Researcher: How does a nanobody cover oily, aromatic side chains while also accommodating the acidic groups beside them? That is the problem at this site on a DUF2384 domain-containing protein from Hyphomicrobiales.

The target: MTPDQIAALNRAISKLFNRWQVDDELGSRILALDAERYRTWRLGELNCPDDDLRLRLSLLLGIHVQLCTFFSKPERGYAWMAKPNDVFGESPLSMLSSGDLNVLVRLQAYLAAETQAPF

The starting nanobody: QVQLQESGGGLVQAGGSLRLSCAASGHTSSPFVMGWFRQAPGKEREFVGAIRWVLGVASYADSVKDRFTISRDNAKNTVYLEMNNLKPEDTAVYYCAATYRPVRRVSSESEFDYWGQGTQVTVSS

Backbone model:
Amino acid sequence: MTPDQIAALNRAISKLFNRWQVDDELGSRILALDAERYRTWRLGELNCPDDDLRLRLSLLLGIHVQLCTFFSKPERGYAWMAKPNDVFGESPLSMLSSGDLNVLVRLQAYLAAETQAPF
Amino acid sequence: QVQLQESGGGLVQAGGSLRLSCAASGHTSSPFVMGWFRQAPGKEREFVGAIRWVLGVASYADSVKDRFTISRDNAKNTVYLEMNNLKPEDTAVYYCAATYRPVRRVSSESEFDYWGQGTQVTVSS
Repeated sequence: MTPDQIAALNRAISKLFNRWQVDDELGSRILALDAERYRTWRLGELNCPDDDLRLRLSLLLGIHVQLCTFFSKPERGYAWMAKPNDVFGESPLSMLSSGDLNVLVRLQAYLAAETQAPF
Repeated sequence: QVQLQESGGGLVQAGGSLRLSCAASGHTSSPFVMGWFRQAPGKEREFVGAIRWVLGVASYADSVKDRFTISRDNAKNTVYLEMNNLKPEDTAVYYCAATYRPVRRVSSESEFDYWGQGTQVTVSS
């Protein structure tokens, strides 16, 4: 990824966290960043994200894109992320709060499987 | 082997309500979709509604929209059909259906691999 592409990805996920109403504590856990690095990232000043952070950001964008496939109004996808889900026993956002990259990978994979566009 | 067991059918007067249940067993994972179809005497089986399991989003045939509600209980592997404001034309055998693979179209009968034996719903005028 180019520096411009990394910066665009950072901005996109930062805006998505606003739409998902993700506070700083939750956001830092989702991205596996300590509080100082998370604040730097939110300010657009974390210019060299490592491979783990880039992967997390890309998976979050993928989740959003898949939800936009299911819901014609993006607000329904935002609500789905925050709403307790009987399958998970908690909201998707709460599930991601573990900071476990595998949880993020599995959620994106579940949504990809649910598209019903295997053609 | 996957088995689907419907329950809750019966006789009800027009304007009444009835709740059907369908419990799924015999699969190691949750379904991708569970749904309801119905067949009135002398007619082809038709789509009633279905729920996408993980999303928790239901779709309905136009004829039952706003009167019928589908929900699920993940712990029990059970789908429900809550039928309100029932009409004589809702009289049919109601079949539960399930698929454990991704599907494009939840209203298509061919997308469902497993079927229950059906439960009779009779709405008297």

Modeller: Every structure and outcome here comes from prediction, with a computed score standing in for an assay. Numbering runs sequentially along each chain, without an antibody scheme.

Researcher: In the binder's CDR3, R104 rests against target A117. What does R104->T do?

Modeller: Computed binding goes down from the starting design. The variant cannot be placed reliably, so its contacts are unknown.

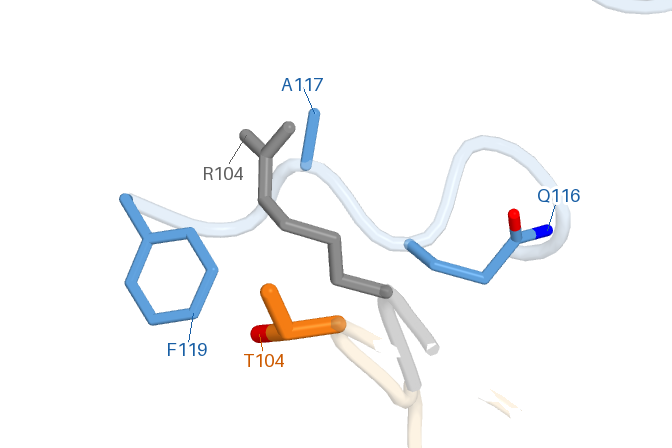
R104->T laid onto the earlier pose near target Q116, A117 and F119, with the old side chain gray, the new one orange and target residues blue. Here and below, any dashes link polar atoms that lie close in one sampled model; the text follows the consensus of the predictions, so the two can differ.

Researcher: And R104->A, at that same contact with target A117?

Modeller: A large predicted loss, again without a dependable pose. Both short replacements may lack arginine's reach or charge. R104 stays.

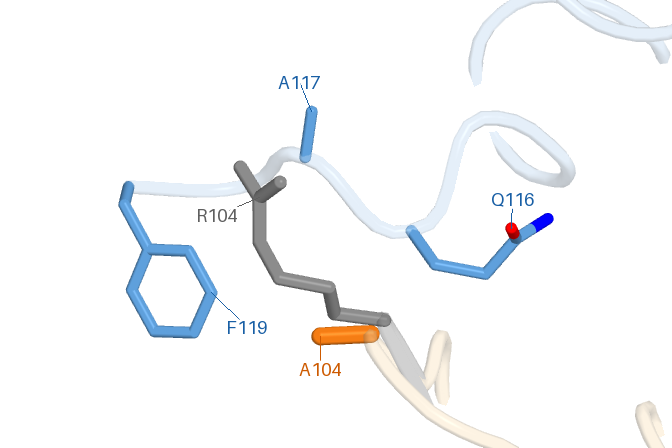
R104->A laid onto the earlier pose, beside target Q116, A117 and F119.

Researcher: In CDR2, V57 lies against target F71. What about V57->Q?

Modeller: Predicted affinity is lower, and the binding geometry is uncertain. A polar amide plausibly suits that aromatic ring less than valine does.

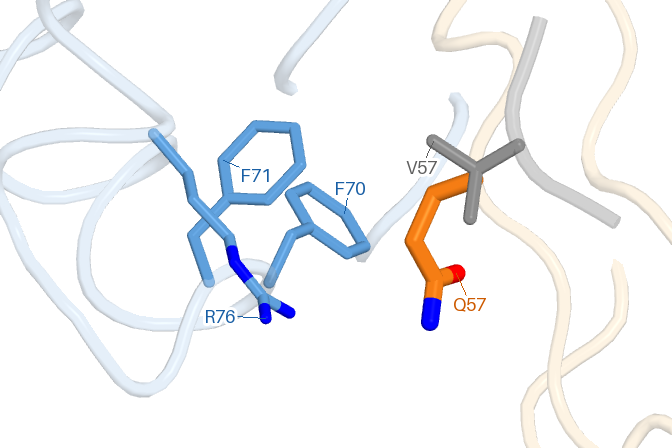
V57->Q with target F70, F71 and R76.

Researcher: F32 in CDR1 contacts target A113. How does F32->L fare?

Modeller: Computed binding goes up, making this the best design so far. L32 only grazes target E114, but binder V54 gains a backbone hydrogen bond to that glutamate. Removing the ring may let the neighbouring loop settle closer.

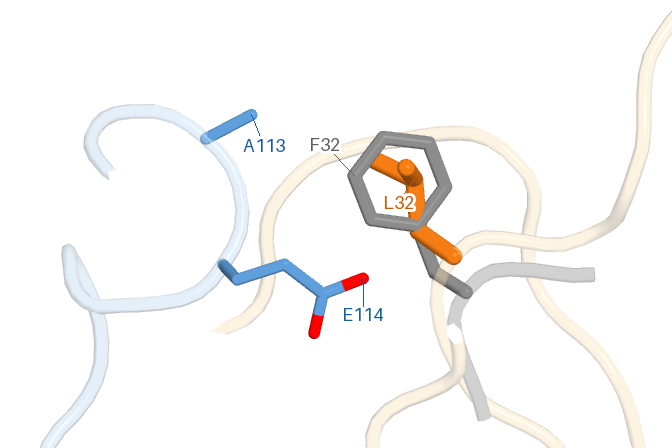
F32->L with target A113 and E114.

Researcher: With L32 carried forward, what about G56->E? This CDR2 glycine has no stable target contact.

Modeller: It is inferior by the score. E56 brushes target K83. Binder V54 gains target V87 but loses E114, while framework R72 trades its hydrogen bond to target N85 for a salt bridge with D86. Glycine may allow a loop shape that glutamate disturbs.

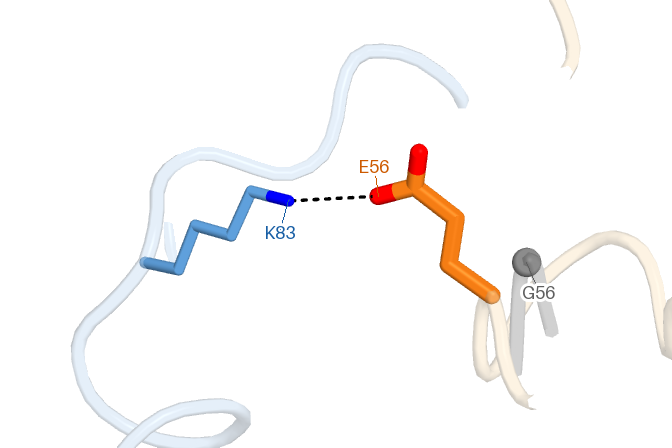
G56->E with target K83.

Researcher: Binder R104 now lightly touches target A117 and P118. What happens with R104->W?

Modeller: Predicted affinity is far lower, and no trustworthy pose emerges. Bulk alone apparently cannot replace arginine's flexible, charged chain.

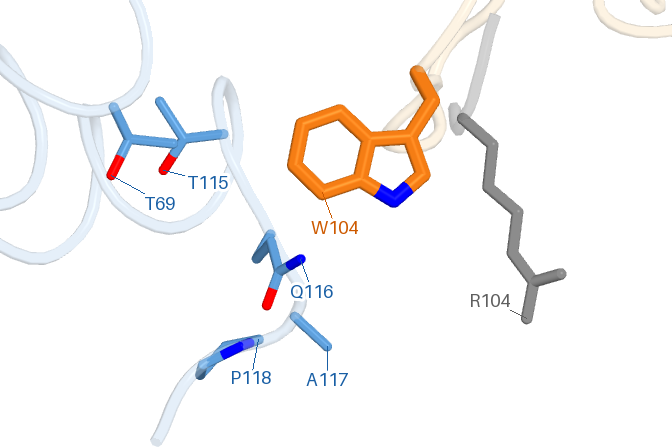
R104->W with target T69, T115, Q116, A117 and P118.

Researcher: S30 in CDR1 makes no lasting contact. What does S30->P change?

Modeller: Computed binding is about level. Proline finds no steady partner either, and the mutation is not kept.

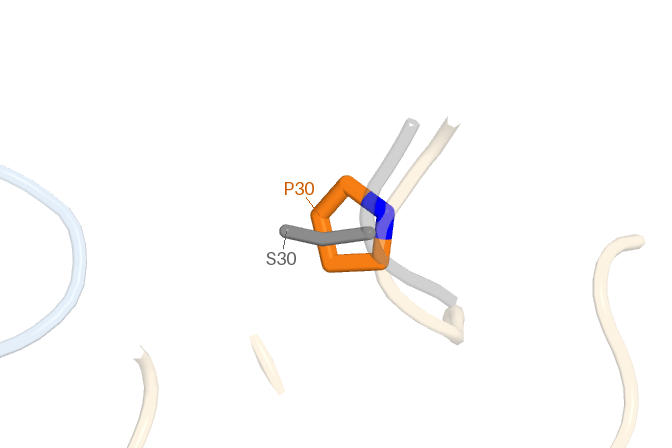
S30->P, with no target residue near enough to draw.

Researcher: Binder V54 sits against target F88, Y110 and E114, with backbone hydrogen bonds to N85 and E114. What about V54->F?

Modeller: Predicted affinity is essentially unchanged, so valine stays. F54 meets target W80, V87, F88, L107, Y110 and L111 and keeps the N85 bond, but loses E114. The wider packing may merely offset that loss.

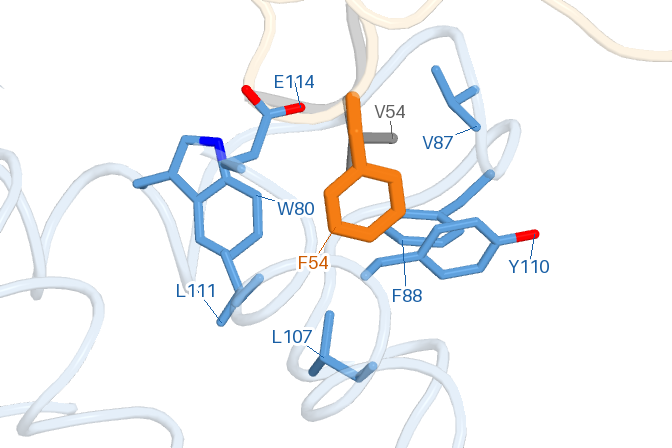
V54->F among target W80, V87, F88, L107, Y110, L111 and E114.

Researcher: Consider S30->P, L32->R, V103->A and F112->Y together. Binder L32 grazes target E114, V103 in CDR3 grazes target Q116, and binder S30 and F112 have no steady contacts.

Modeller: The combination is superior by the score and becomes the best design so far. R32 lies against target Y110 and forms a salt bridge with E114. P30 and A103 skim target V87 and E114 respectively, while Y112 has no stable partner. Binder V54 loses E114, and R72 switches from target N85 to a salt bridge with D86. The R32 charge pairing is a plausible contributor, but no single mutation can take the credit.

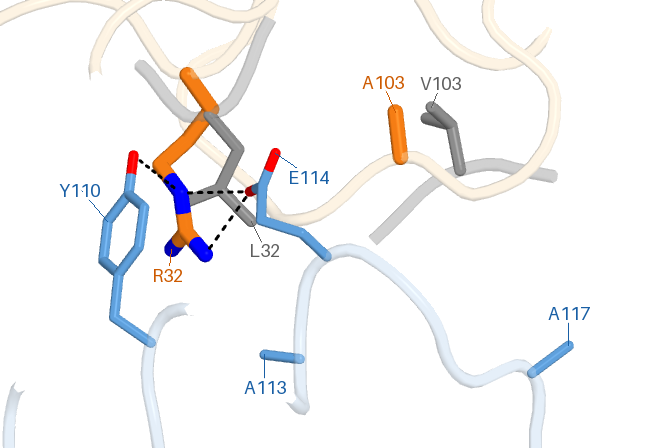
L32->R and V103->A with target Y110, A113, E114 and A117.

Researcher: Keeping all four, what does E111->D do? This CDR3 residue has no consistent target contact.

Modeller: It gives a predicted gain and is carried forward. D111 has no steady contact either. Elsewhere, binder L55 gains target F71, and R104 packs against target T115 and hydrogen-bonds to its backbone, while binder R52 loses a bond to the E114 backbone. The effect is presumably indirect, perhaps through CDR3 shape.

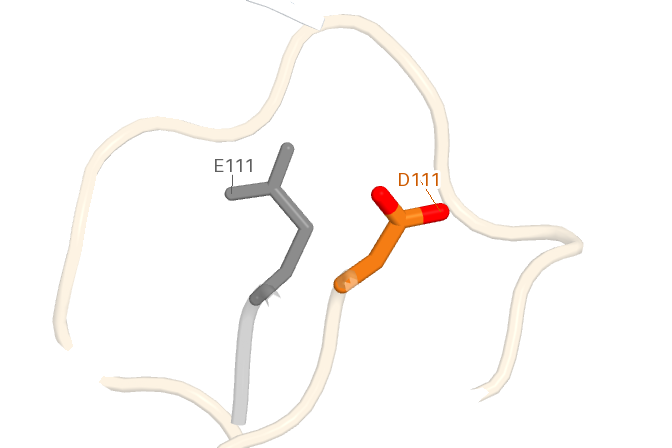
E111->D, with no target residue close enough to show.

Researcher: And S108->G, another CDR3 position without a regular partner?

Modeller: Computed binding hardly moves, so serine remains. G108 makes no stable contact, although binder V54 gains a backbone hydrogen bond to target W80.

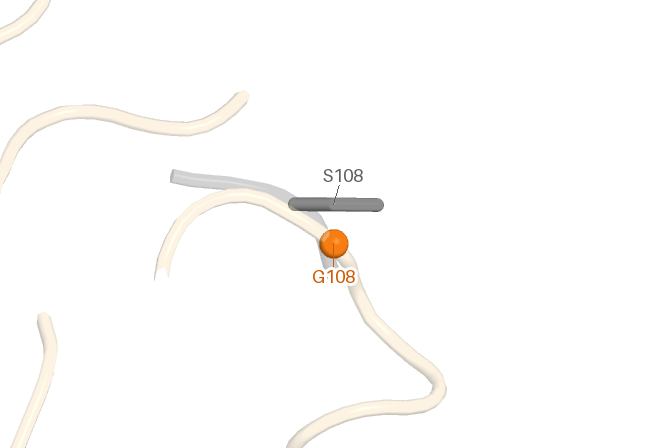
S108->G, with no target residue within drawing range.

Researcher: Binder R32 engages target Y110 and E114. How does R32->K compare?

Modeller: Computed binding goes down sharply. K32 only brushes E114, without the salt bridge or Y110 packing. Binder L55 and P102 lose target F71 and A113 respectively, and R72 returns from D86 to N85. Positive charge alone seems insufficient; arginine's flat, longer-reaching tip may serve ring and acid at once.

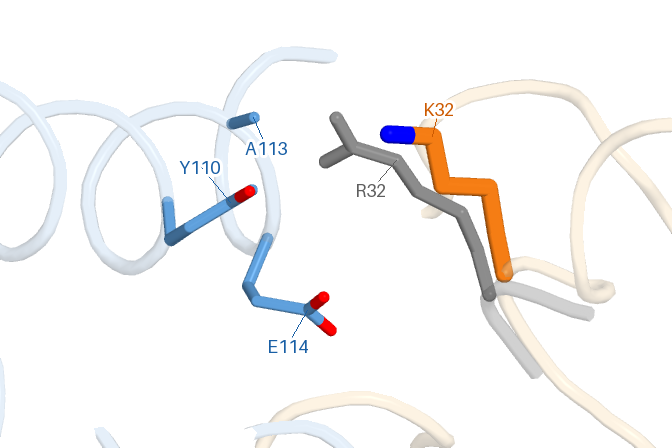
R32->K with target Y110, A113 and E114.

Researcher: R52 in CDR2 leans on target F70 and forms a salt bridge with E114. What about R52->V?

Modeller: It is far inferior by the score, with no reliable placement. Valine cannot pair with the acid and is probably too short to reach F70.

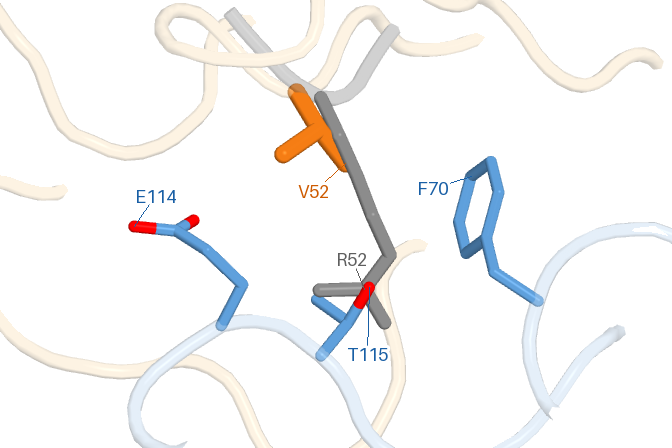
R52->V with target F70, E114 and T115.

Researcher: Binder V54 now contacts target F88 and Y110, with its backbone bond to N85. What does V54->W do?

Modeller: Predicted affinity is much lower. W54 keeps those contacts and adds target V87, but binder L55 loses F71 and R72 exchanges its D86 salt bridge for a bond to N85. Since phenylalanine is tolerated in an earlier design, tryptophan may exceed the available room and shift the loop.

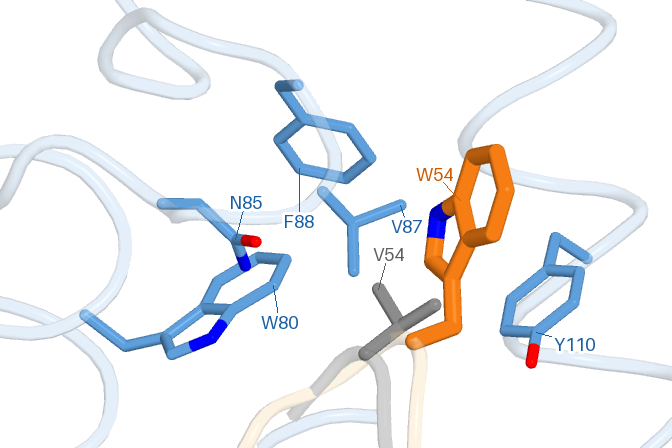
V54->W with target W80, N85, V87, F88 and Y110.

Researcher: Suppose V54->W comes with W53->L, L55->W and A103->R. Binder W53 skims target V87, and A103 skims E114 and A117. L55 nestles among target F70, F71, W80 and L111, with a backbone hydrogen bond to W80.

Modeller: The predicted loss is large, and the new contacts cannot be assigned. Adjacent tryptophans may crowd the site, but V54->W is already costly alone, so the other mutations cannot be judged.

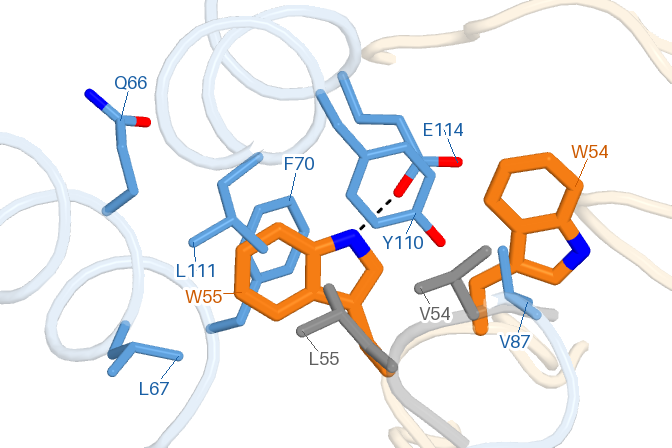
L55->W and V54->W with target Q66, L67, F70, V87, Y110, L111 and E114.

Researcher: What about R32->K, L55->N, P102->V and R104->Y? Binder R32 and L55 have the contacts just described, P102 meets target A113, and R104 lies along T115, A117 and F119, bonding to the T115 backbone.

Modeller: Computed binding falls steeply, leaving no credible pose. Asparagine probably suits the oily pocket poorly, but R32->K alone causes a large loss, and the contributions cannot be separated.

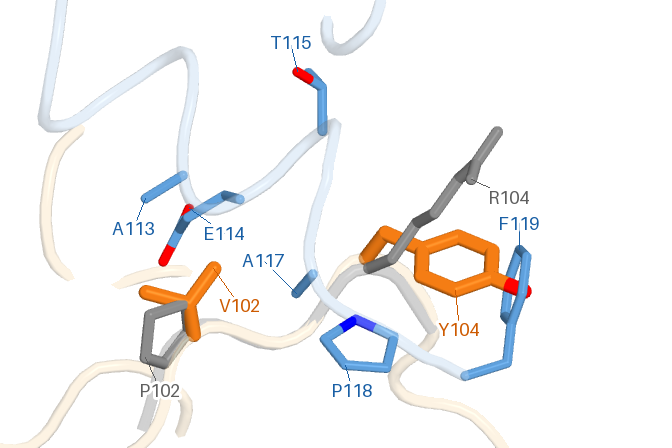
R104->Y and P102->V laid onto the earlier pose, near target A113, E114, T115, A117, P118 and F119.

Researcher: Which design is best overall?

Modeller: The one carrying S30->P, F32->R, V103->A, E111->D and F112->Y. Its predicted affinity is far higher than the starting design's, with moderate confidence in the modelled interface.

Its sequence: QVQLQESGGGLVQAGGSLRLSCAASGHTSPPRVMGWFRQAPGKEREFVGAIRWVLGVASYADSVKDRFTISRDNAKNTVYLEMNNLKPEDTAVYYCAATYRPARRVSSESDYDYWGQGTQVTVSS

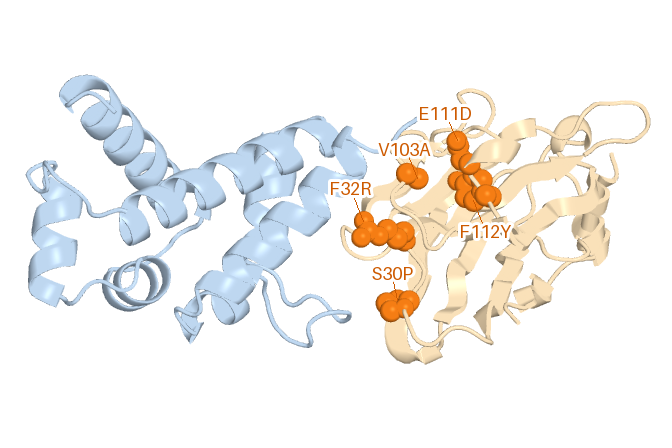
The whole final complex, with the target pale blue, the binder pale orange and side chains that differ from the start as orange spheres.

Researcher: What does this target want from a binder?

Modeller: The predictions favor moderately sized hydrophobic side chains in CDR2: V54 against target F88 and Y110, L55 among F70, F71, W80 and L111, and V57 on F71. Beside these, they favor arginines that combine packing with polar bonds. Binder R32 and R52 both pair with target E114, while R104 runs along target T115, A117 and F119. Framework R72 and N74 meet target D86, and binder P102 and R105 touch target A113 and F119, though no design isolates those four roles.

The predictions argue against lysine at binder position 32, valine at 52, tryptophan at 54, glutamate at 56, glutamine at 57, and threonine, alanine or tryptophan at 104. Extra contacts from a bigger side chain need not raise computed binding, whereas a small change without direct contact, such as E111->D, can.